The target is the PTS system IIAB component from Lacticaseibacillus paracasei.

Target sequence: MAIIIVGHGNMPDAAKFSIKMITGLEENIFAVSLTPDQGNEDLQRQLDEILTQNTETTRWLIFTDLLGGSPNNLVTTHMFQKSGVQIISGFNLPMLLSAVLNPNQSSDQLLKECKRGIKDVIKKLRTVDTDEE

Starting Fv, with VH and VL each numbered sequentially: VH: EVQLQESGPSLVKPSQTLSLTCSVTGDSVDNLAWSWIRKFPGNKLEYMGYIGLLGGTSYHPSLKSRISITRDTSKNQHYLQLSSVTTEDTATYYCANLPLDYWGEGTLVTVSA VL: DIVLTQSPATLSVTPGDSVSLSCRASQSVSTNLHWYQQKSHESPRLLIKYASTLVSGIPSRFSGSGSGTDFTLSINSVETEDFGMYFCQQTRRSPDTFGGGTKLEIK

Predicted structure:
Amino acid sequence: MAIIIVGHGNMPDAAKFSIKMITGLEENIFAVSLTPDQGNEDLQRQLDEILTQNTETTRWLIFTDLLGGSPNNLVTTHMFQKSGVQIISGFNLPMLLSAVLNPNQSSDQLLKECKRGIKDVIKKLRTVDTDEE
Amino acid sequence: EVQLQESGPSLVKPSQTLSLTCSVTGDSVDNLAWSWIRKFPGNKLEYMGYIGLLGGTSYHPSLKSRISITRDTSKNQHYLQLSSVTTEDTATYYCANLPLDYWGEGTLVTVSA
Amino acid sequence: DIVLTQSPATLSVTPGDSVSLSCRASQSVSTNLHWYQQKSHESPRLLIKYASTLVSGIPSRFSGSGSGTDFTLSINSVETEDFGMYFCQQTRRSPDTFGGGTKLEIK
């Protein structure tokens, strides 16, 4: 199983670095970035290079930054017909960490786990003595 | 180990279609992405384009209207077609993988009346 | 298209000399810059990928440096087998482009 992180600017590379810092893991985790000087052909090229160099990989979990953004649309169109591909938009660090540490979970489980880490922290602290989650 | 060999005509007339074959050994043509590159007289290299693992193509913008890169799994080959050639298309043509670490031997194609 | 300018066009050296070949990009290519060697009657051979990563099987006398717009291929103690053409290639922005080459020849 391999992970591709796709998005605008340097965010995919930074996410890969953060994953390595927190988990020590970097193998089979790839970053695909769209910078201001690049277009769709450049994203396609990055994806094709990853795929052609990892032909034994049968499961791909792809995280995009923005649903409806150009990186997400290209990845979806390019990868749609390939078996063993899942694409999840709007990634955050909890989601990425969960995917790296629990690679066999379903997309529903992954989305549920990532939401547990998204809190209004001050509001949570104010309600810690109540029966609110 | 992946090995590549170009084949096709060495002489093509202007306005015709140049057709080249790259024969692949050591892996399936469907398992890699494949590029075509040409070298003009005077040592100028031009990246013409590629066909990806999943069958999508990407072509040099100046060639987009007359280039086609395709593949045939049953023959384990991939192909270059360049239509409406002129003498300016005279070059040595190479097939390669993506990212260009396996190259064919190259074939000289001359476009002349 | 990103233009890659290689200099010098020709470099004449004696075996044992150390040399540096320049490649300059018309706009930043980050580290997406690769170096190839092509000897007479041979296909190009990849030497350095991503500006500084030596390809497996390439002698350690070859090294690459740079990022952005200025890149250098260095050959420490040139050997007779090193004479030939050297090209840089960028893959940062489509279409891929190559430099015009530097010919390394015996003095």

All structures and binding effects here, however plausible, are computed predictions rather than measurements.

## Design 1: VH P99V / VL N32R

Adding VH P99V / VL N32R to the binder should make binding tighter. VL N32, in CDR-L1, has no steady contact, whereas arginine forms a salt bridge with target E49, despite lying near the like-charged target R45. In CDR-H3, VH V99 packs on target Q53 just as proline did. The salt bridge is the likeliest explanation, though neither mutation is tested alone. This becomes the parent sequence.

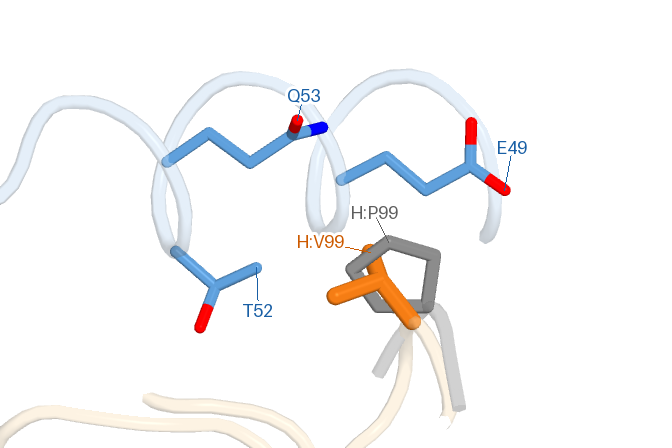
VH P99V near target E49, T52 and Q53, with the old side chain gray, the new one orange and target residues blue. Throughout, dashed lines are the polar contacts of just the one model drawn; the text counts only contacts that most of the models share.

## Design 2: VH L98Y / VL T91S

The predicted result of VH L98Y / VL T91S is a large loss. In the parent sequence, VH L98 rests against target R45, D48 and E49 along one helix, and VL T91 also touches R45. The variant cannot be placed reliably, so there are no new contacts to read. Tyrosine may be too bulky here.

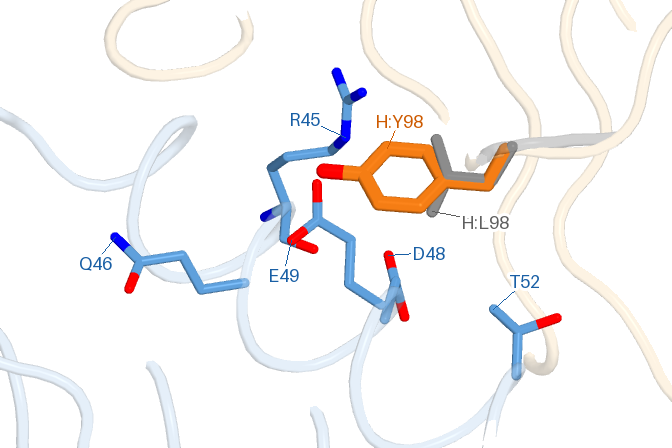
VH L98Y laid onto the earlier design's pose, with target R45, Q46, D48, E49 and T52.

## Design 3: VH L54M

With VH L54M, computed binding is about unchanged. The CDR-H2 leucine covers target L51, H78, M79 and K82, while methionine keeps only K82. The contacts don't explain why that costs so little. The parent sequence keeps leucine.

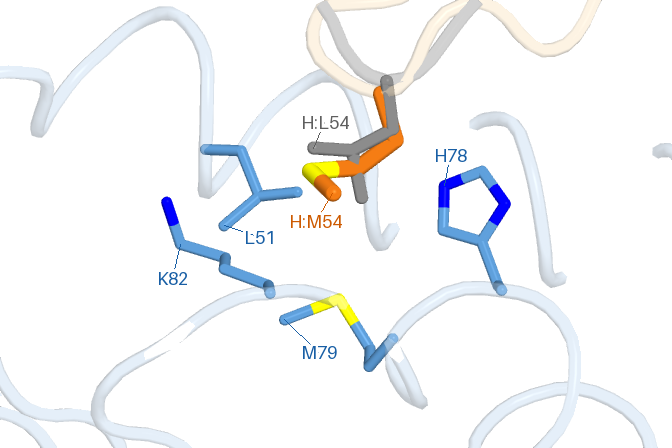
VH L54M with target L51, H78, M79 and K82.

## Design 4: VH Y50E / VL S94P

With VH Y50E / VL S94P present, the binder's hold is expected to loosen greatly. VH Y50 packs and hydrogen-bonds against target R45 and D48. Glutamate gains a salt bridge to R45 but gives up D48. VL S94 hydrogen-bonds to target E41 and, through its backbone, D42, while proline, lacking both hydroxyl and backbone NH, only grazes D42. One new charge pair apparently cannot replace this network.

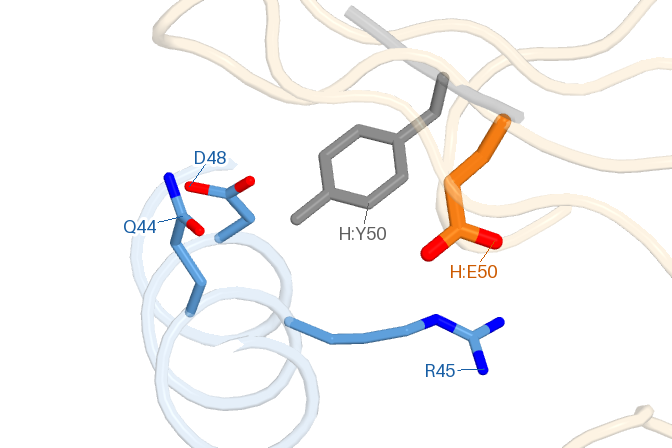
VH Y50E with target Q44, R45 and D48.

## Design 5: VH G52R / VH L98D

Adding VH G52R / VH L98D should make binding much weaker. VH R52 packs on target D48, which glycine hardly reached, but forms no salt bridge. VH D98 trades leucine's packing along the helix for hydrogen bonds to target R45 and T52, and puts a negative charge beside D48. Repulsion probably contributes, and neighboring VH A33, L53 and L54 each lose a contact too.

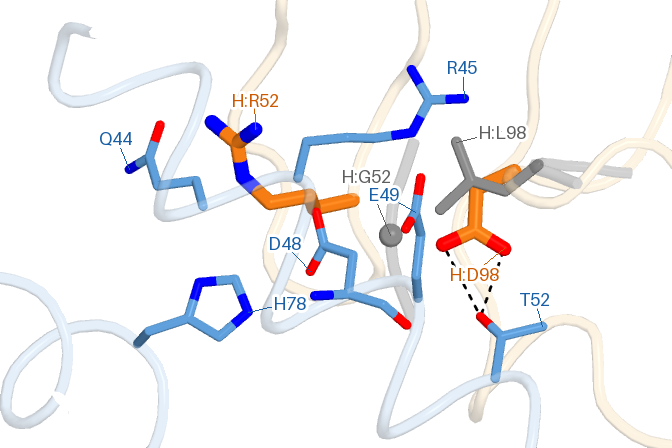
VH L98D / VH G52R with target Q44, R45, D48, E49, T52 and H78.

## Design 6: VH L54W / VL R32H

The prediction for VH L54W / VL R32H is a loss. Tryptophan touches the same four target residues as leucine did. Histidine, shorter than arginine and mostly neutral, loses the salt bridge to target E49 and makes no steady contact. That points to VL R32 as valuable, although a cost from tryptophan can't be excluded.

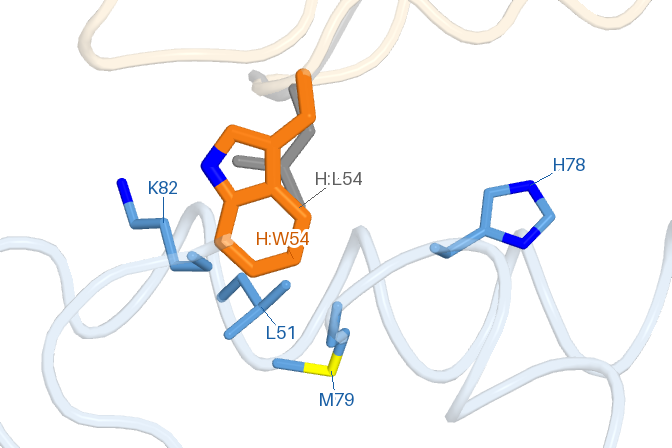
VH L54W with target L51, H78, M79 and K82.

## Design 7: VH L98W / VL R92D

For VH L98W / VL R92D, modelled binding is far weaker than in the parent sequence. VL R92, in CDR-L3, engages a target loop through hydrogen bonds to T35 and Q38 and a salt bridge to D37. No dependable pose emerges for the variant. Aspartate could repel D37, and tryptophan could crowd the helix where VH L98 sat.

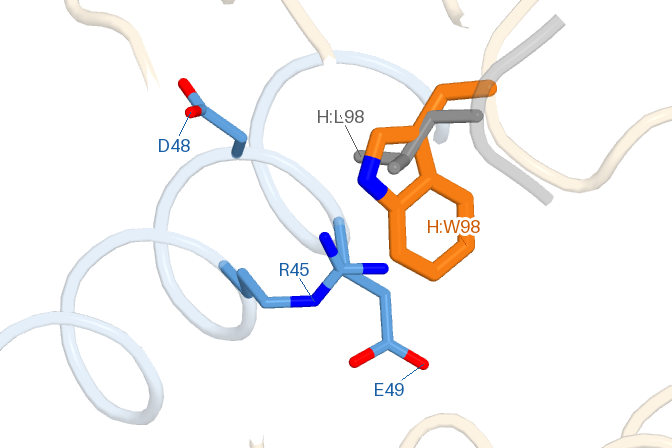
VH L98W with target R45, D48 and E49.

## Design 8: VH L32I / VH L98F

Given VH L32I / VH L98F, the predicted hold on the target loosens. Phenylalanine keeps leucine's contacts with target R45, D48 and E49. In CDR-H1, however, VH I32 loses leucine's packing on target T52. VH A33 and L53 also let go of T52, and VH V99 leaves target Q53. Either the branched isoleucine or the larger ring may unsettle this end of the interface.

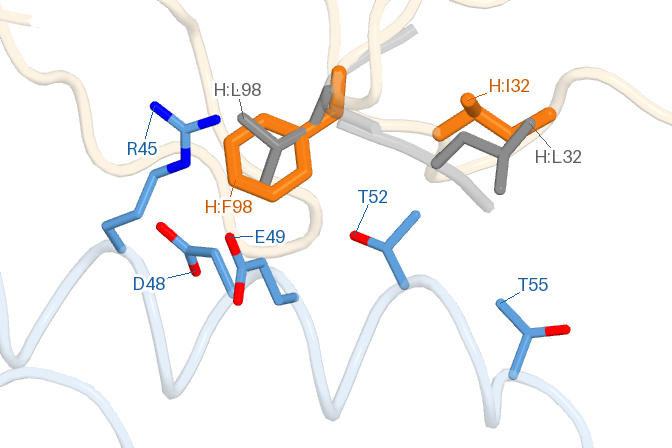
VH L98F / VH L32I with target R45, D48, E49, T52 and T55.

## Design 9: VH S58K / VL R92T

Introducing VH S58K / VL R92T should weaken binding sharply. VH K58 replaces serine's hydrogen bond to target E41 with one to Q44, and packs on both. VL T92 retains only the backbone hydrogen bond to target Q38, dropping T35 and D37. Both sites lose polar contacts, and their shares of the cost can't be separated.

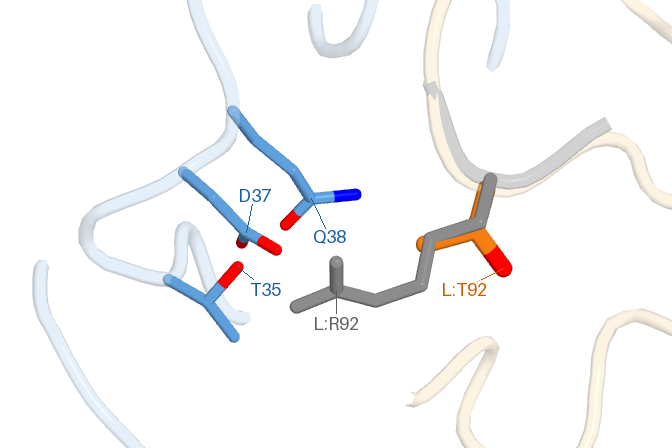
VL R92T with target T35, D37 and Q38.

## Design 10: VH A33S / VH L54A

The computed outcome for VH A33S / VH L54A is a loss. VH S33 no longer makes alanine's backbone hydrogen bond to target T52. VH A54 reaches only target H78, leaving L51, M79 and K82. Since methionine shed contacts at that position without a clear penalty, the T52 bond may matter more, or alanine may simply be too small.

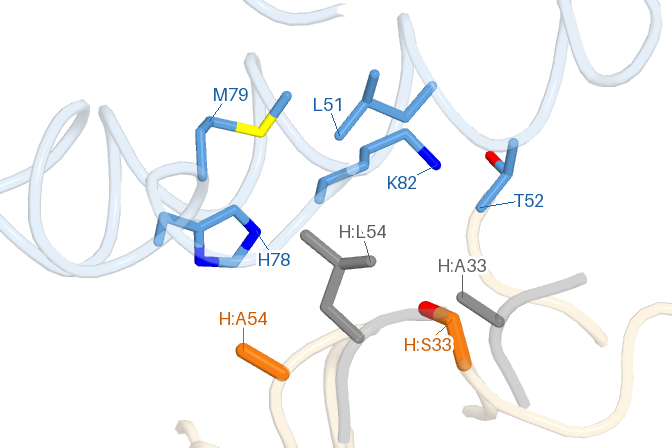
VH L54A / VH A33S with target L51, T52, H78, M79 and K82.

## Design 11: VH G56L

VH G56L leaves predicted binding roughly where it was. Glycine only brushes target Q44. Leucine reaches target H78, but VH L54 loses M79, so packing seems to be redistributed rather than added. The mutation is not carried forward.

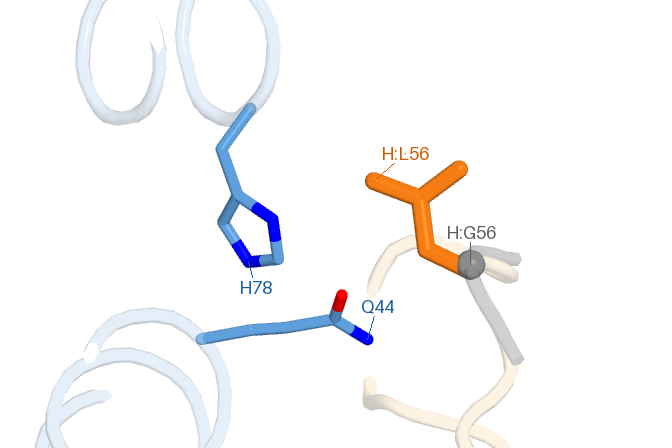
VH G56L with target Q44 and H78.

## Design 12: VL T91S

With VL T91S alone, the binder's grip is expected to hold. Removing threonine's methyl reduces its packing on target R45 to a glancing contact with R45 and E49, at no clear cost. This suggests that VH L98Y drove the loss in design 2. The parent sequence stays as it is.

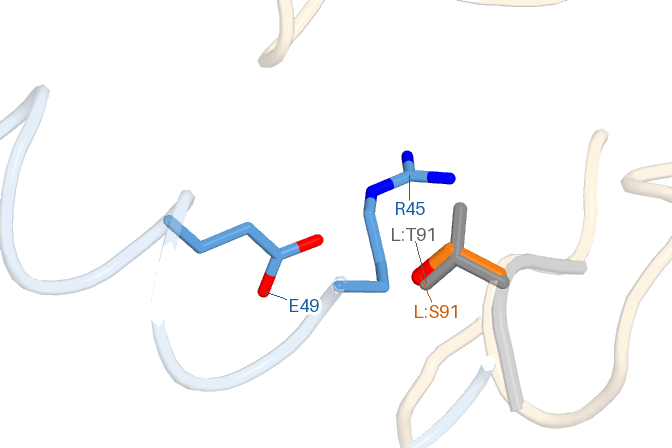
VL T91S with target R45 and E49.

## Design 13: VH L53Y / VL R92N

Adding VH L53Y / VL R92N should make little difference to binding. VH Y53 keeps target L51 and swaps T52 for T55. VL N92 loses target T35 and D37 but hydrogen-bonds to Q38 through both backbone and side chain. Arginine's salt bridge therefore looks dispensable, unless tyrosine is compensating. Neither mutation is kept.

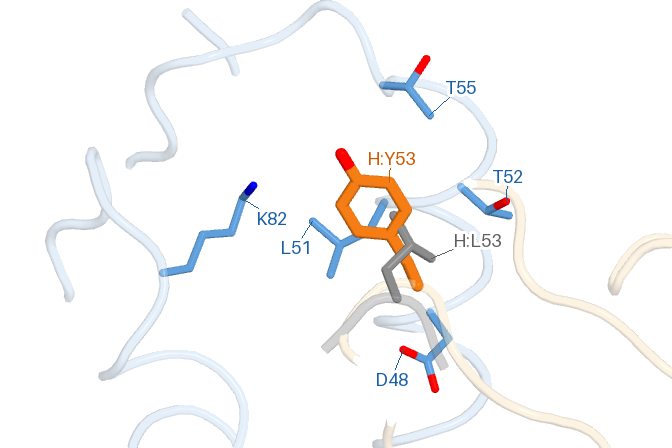
VH L53Y with target D48, L51, T52, T55 and K82.

## Design 14: VH L32Q

The prediction for VH L32Q is a gain. Leucine merely packs on target T52, whereas glutamine hydrogen-bonds to it. An amide plausibly suits the threonine hydroxyl better than a hydrocarbon does, and here the credit belongs to a single mutation. It joins the parent sequence.

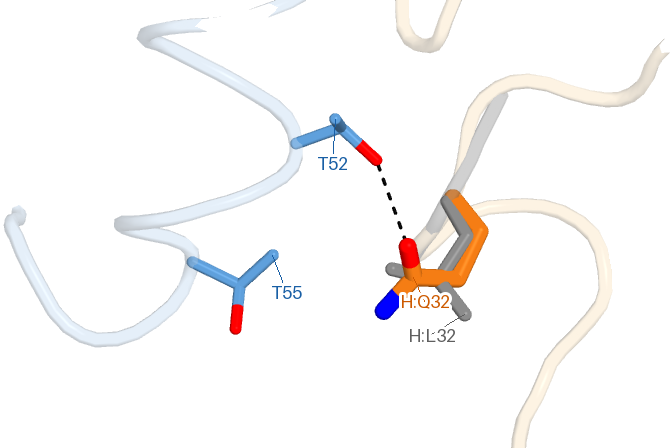
VH L32Q with target T52 and T55.

## Design 15: VH L53I / VL S94R

For VH L53I / VL S94R, computed binding falls below that of the parent sequence. VH I53 shifts its packing from target T52 to L51. VL R94 gains a salt bridge to target E41 but loses serine's backbone hydrogen bond to D42. VH Y50 and T57 also lose hydrogen bonds to target R45 and Q44, so the long arginine may be nudging the binder out of register.

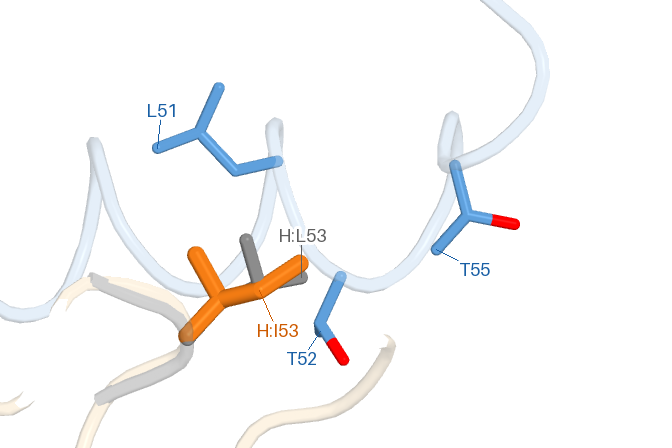
VH L53I with target L51, T52 and T55.

## Design 16: VL R92Y / VL R93K

With VL R92Y / VL R93K in place, the modelled hold tightens. VL Y92 gives up the salt bridge, but hydrogen-bonds to target T35 and D37, packs on D37 and Q38, and keeps the backbone bond to Q38. VL R93 scarcely touched target D37 and D42, while lysine packs on D37 and hydrogen-bonds to its backbone. Together they seem to fit this loop more closely, and both are kept.

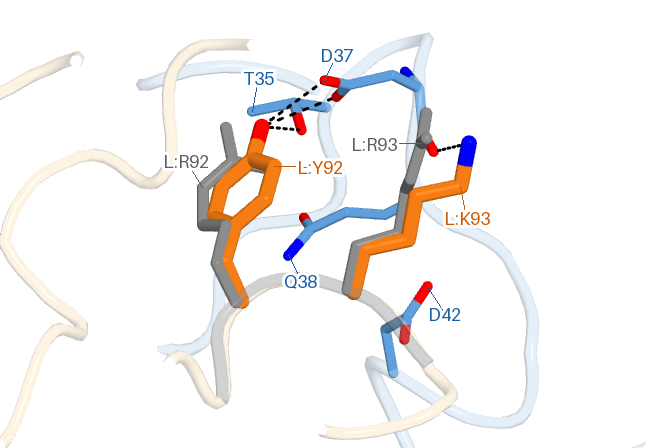
VL R92Y / VL R93K with target T35, D37, Q38 and D42.

## What the predictions favor

Design 16 is the best overall, carrying VH L32Q / VH P99V / VL N32R / VL R92Y / VL R93K. It has a confidently modelled interface and far better predicted binding than the start.

Final sequence: VH: EVQLQESGPSLVKPSQTLSLTCSVTGDSVDNQAWSWIRKFPGNKLEYMGYIGLLGGTSYHPSLKSRISITRDTSKNQHYLQLSSVTTEDTATYYCANLVLDYWGEGTLVTVSA VL: DIVLTQSPATLSVTPGDSVSLSCRASQSVSTRLHWYQQKSHESPRLLIKYASTLVSGIPSRFSGSGSGTDFTLSINSVETEDFGMYFCQQTYKSPDTFGGGTKLEIK

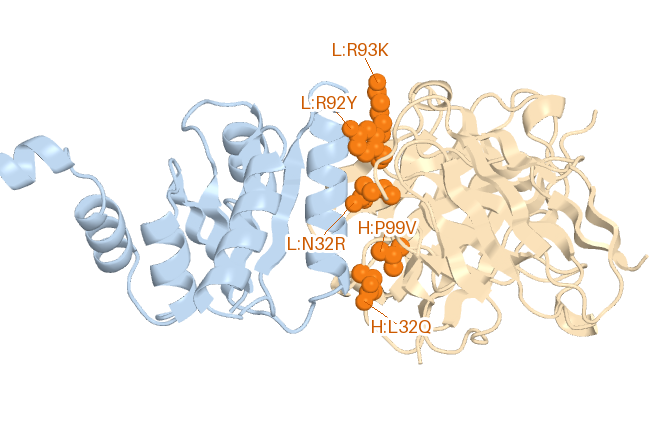
The final complex, with the target pale blue, the binder pale orange and side chains that differ from the start as orange spheres.

The interface centers on the target helix from E41 to Q53. Around target R45, D48 and E49, the predictions favor a compact hydrophobic leucine at VH 98 and a tyrosine at VH 50, with salt bridges from VL R32 to E49 and VL D96 to R45. Target T52 suits hydrogen-bond partners, namely VH Q32 and the VH A33 backbone. Near target E41 and D42, the favored residues are small serines at VH 58 and VL 94.

On the target's T35–Q38 loop, packing plus hydrogen bonds from VL Y92 and K93 does better than the original arginines. VL 91 tolerates serine, and VH 54 accepts leucine or methionine, with no sign that extra bulk helps near target H78.

The predictions argue against aromatics or aspartate at VH 98, acids facing target D37 or D48, and trading established hydrogen bonds for a lone salt bridge. Those cautions come from paired mutations, so they are less certain than the preference for glutamine at VH 32.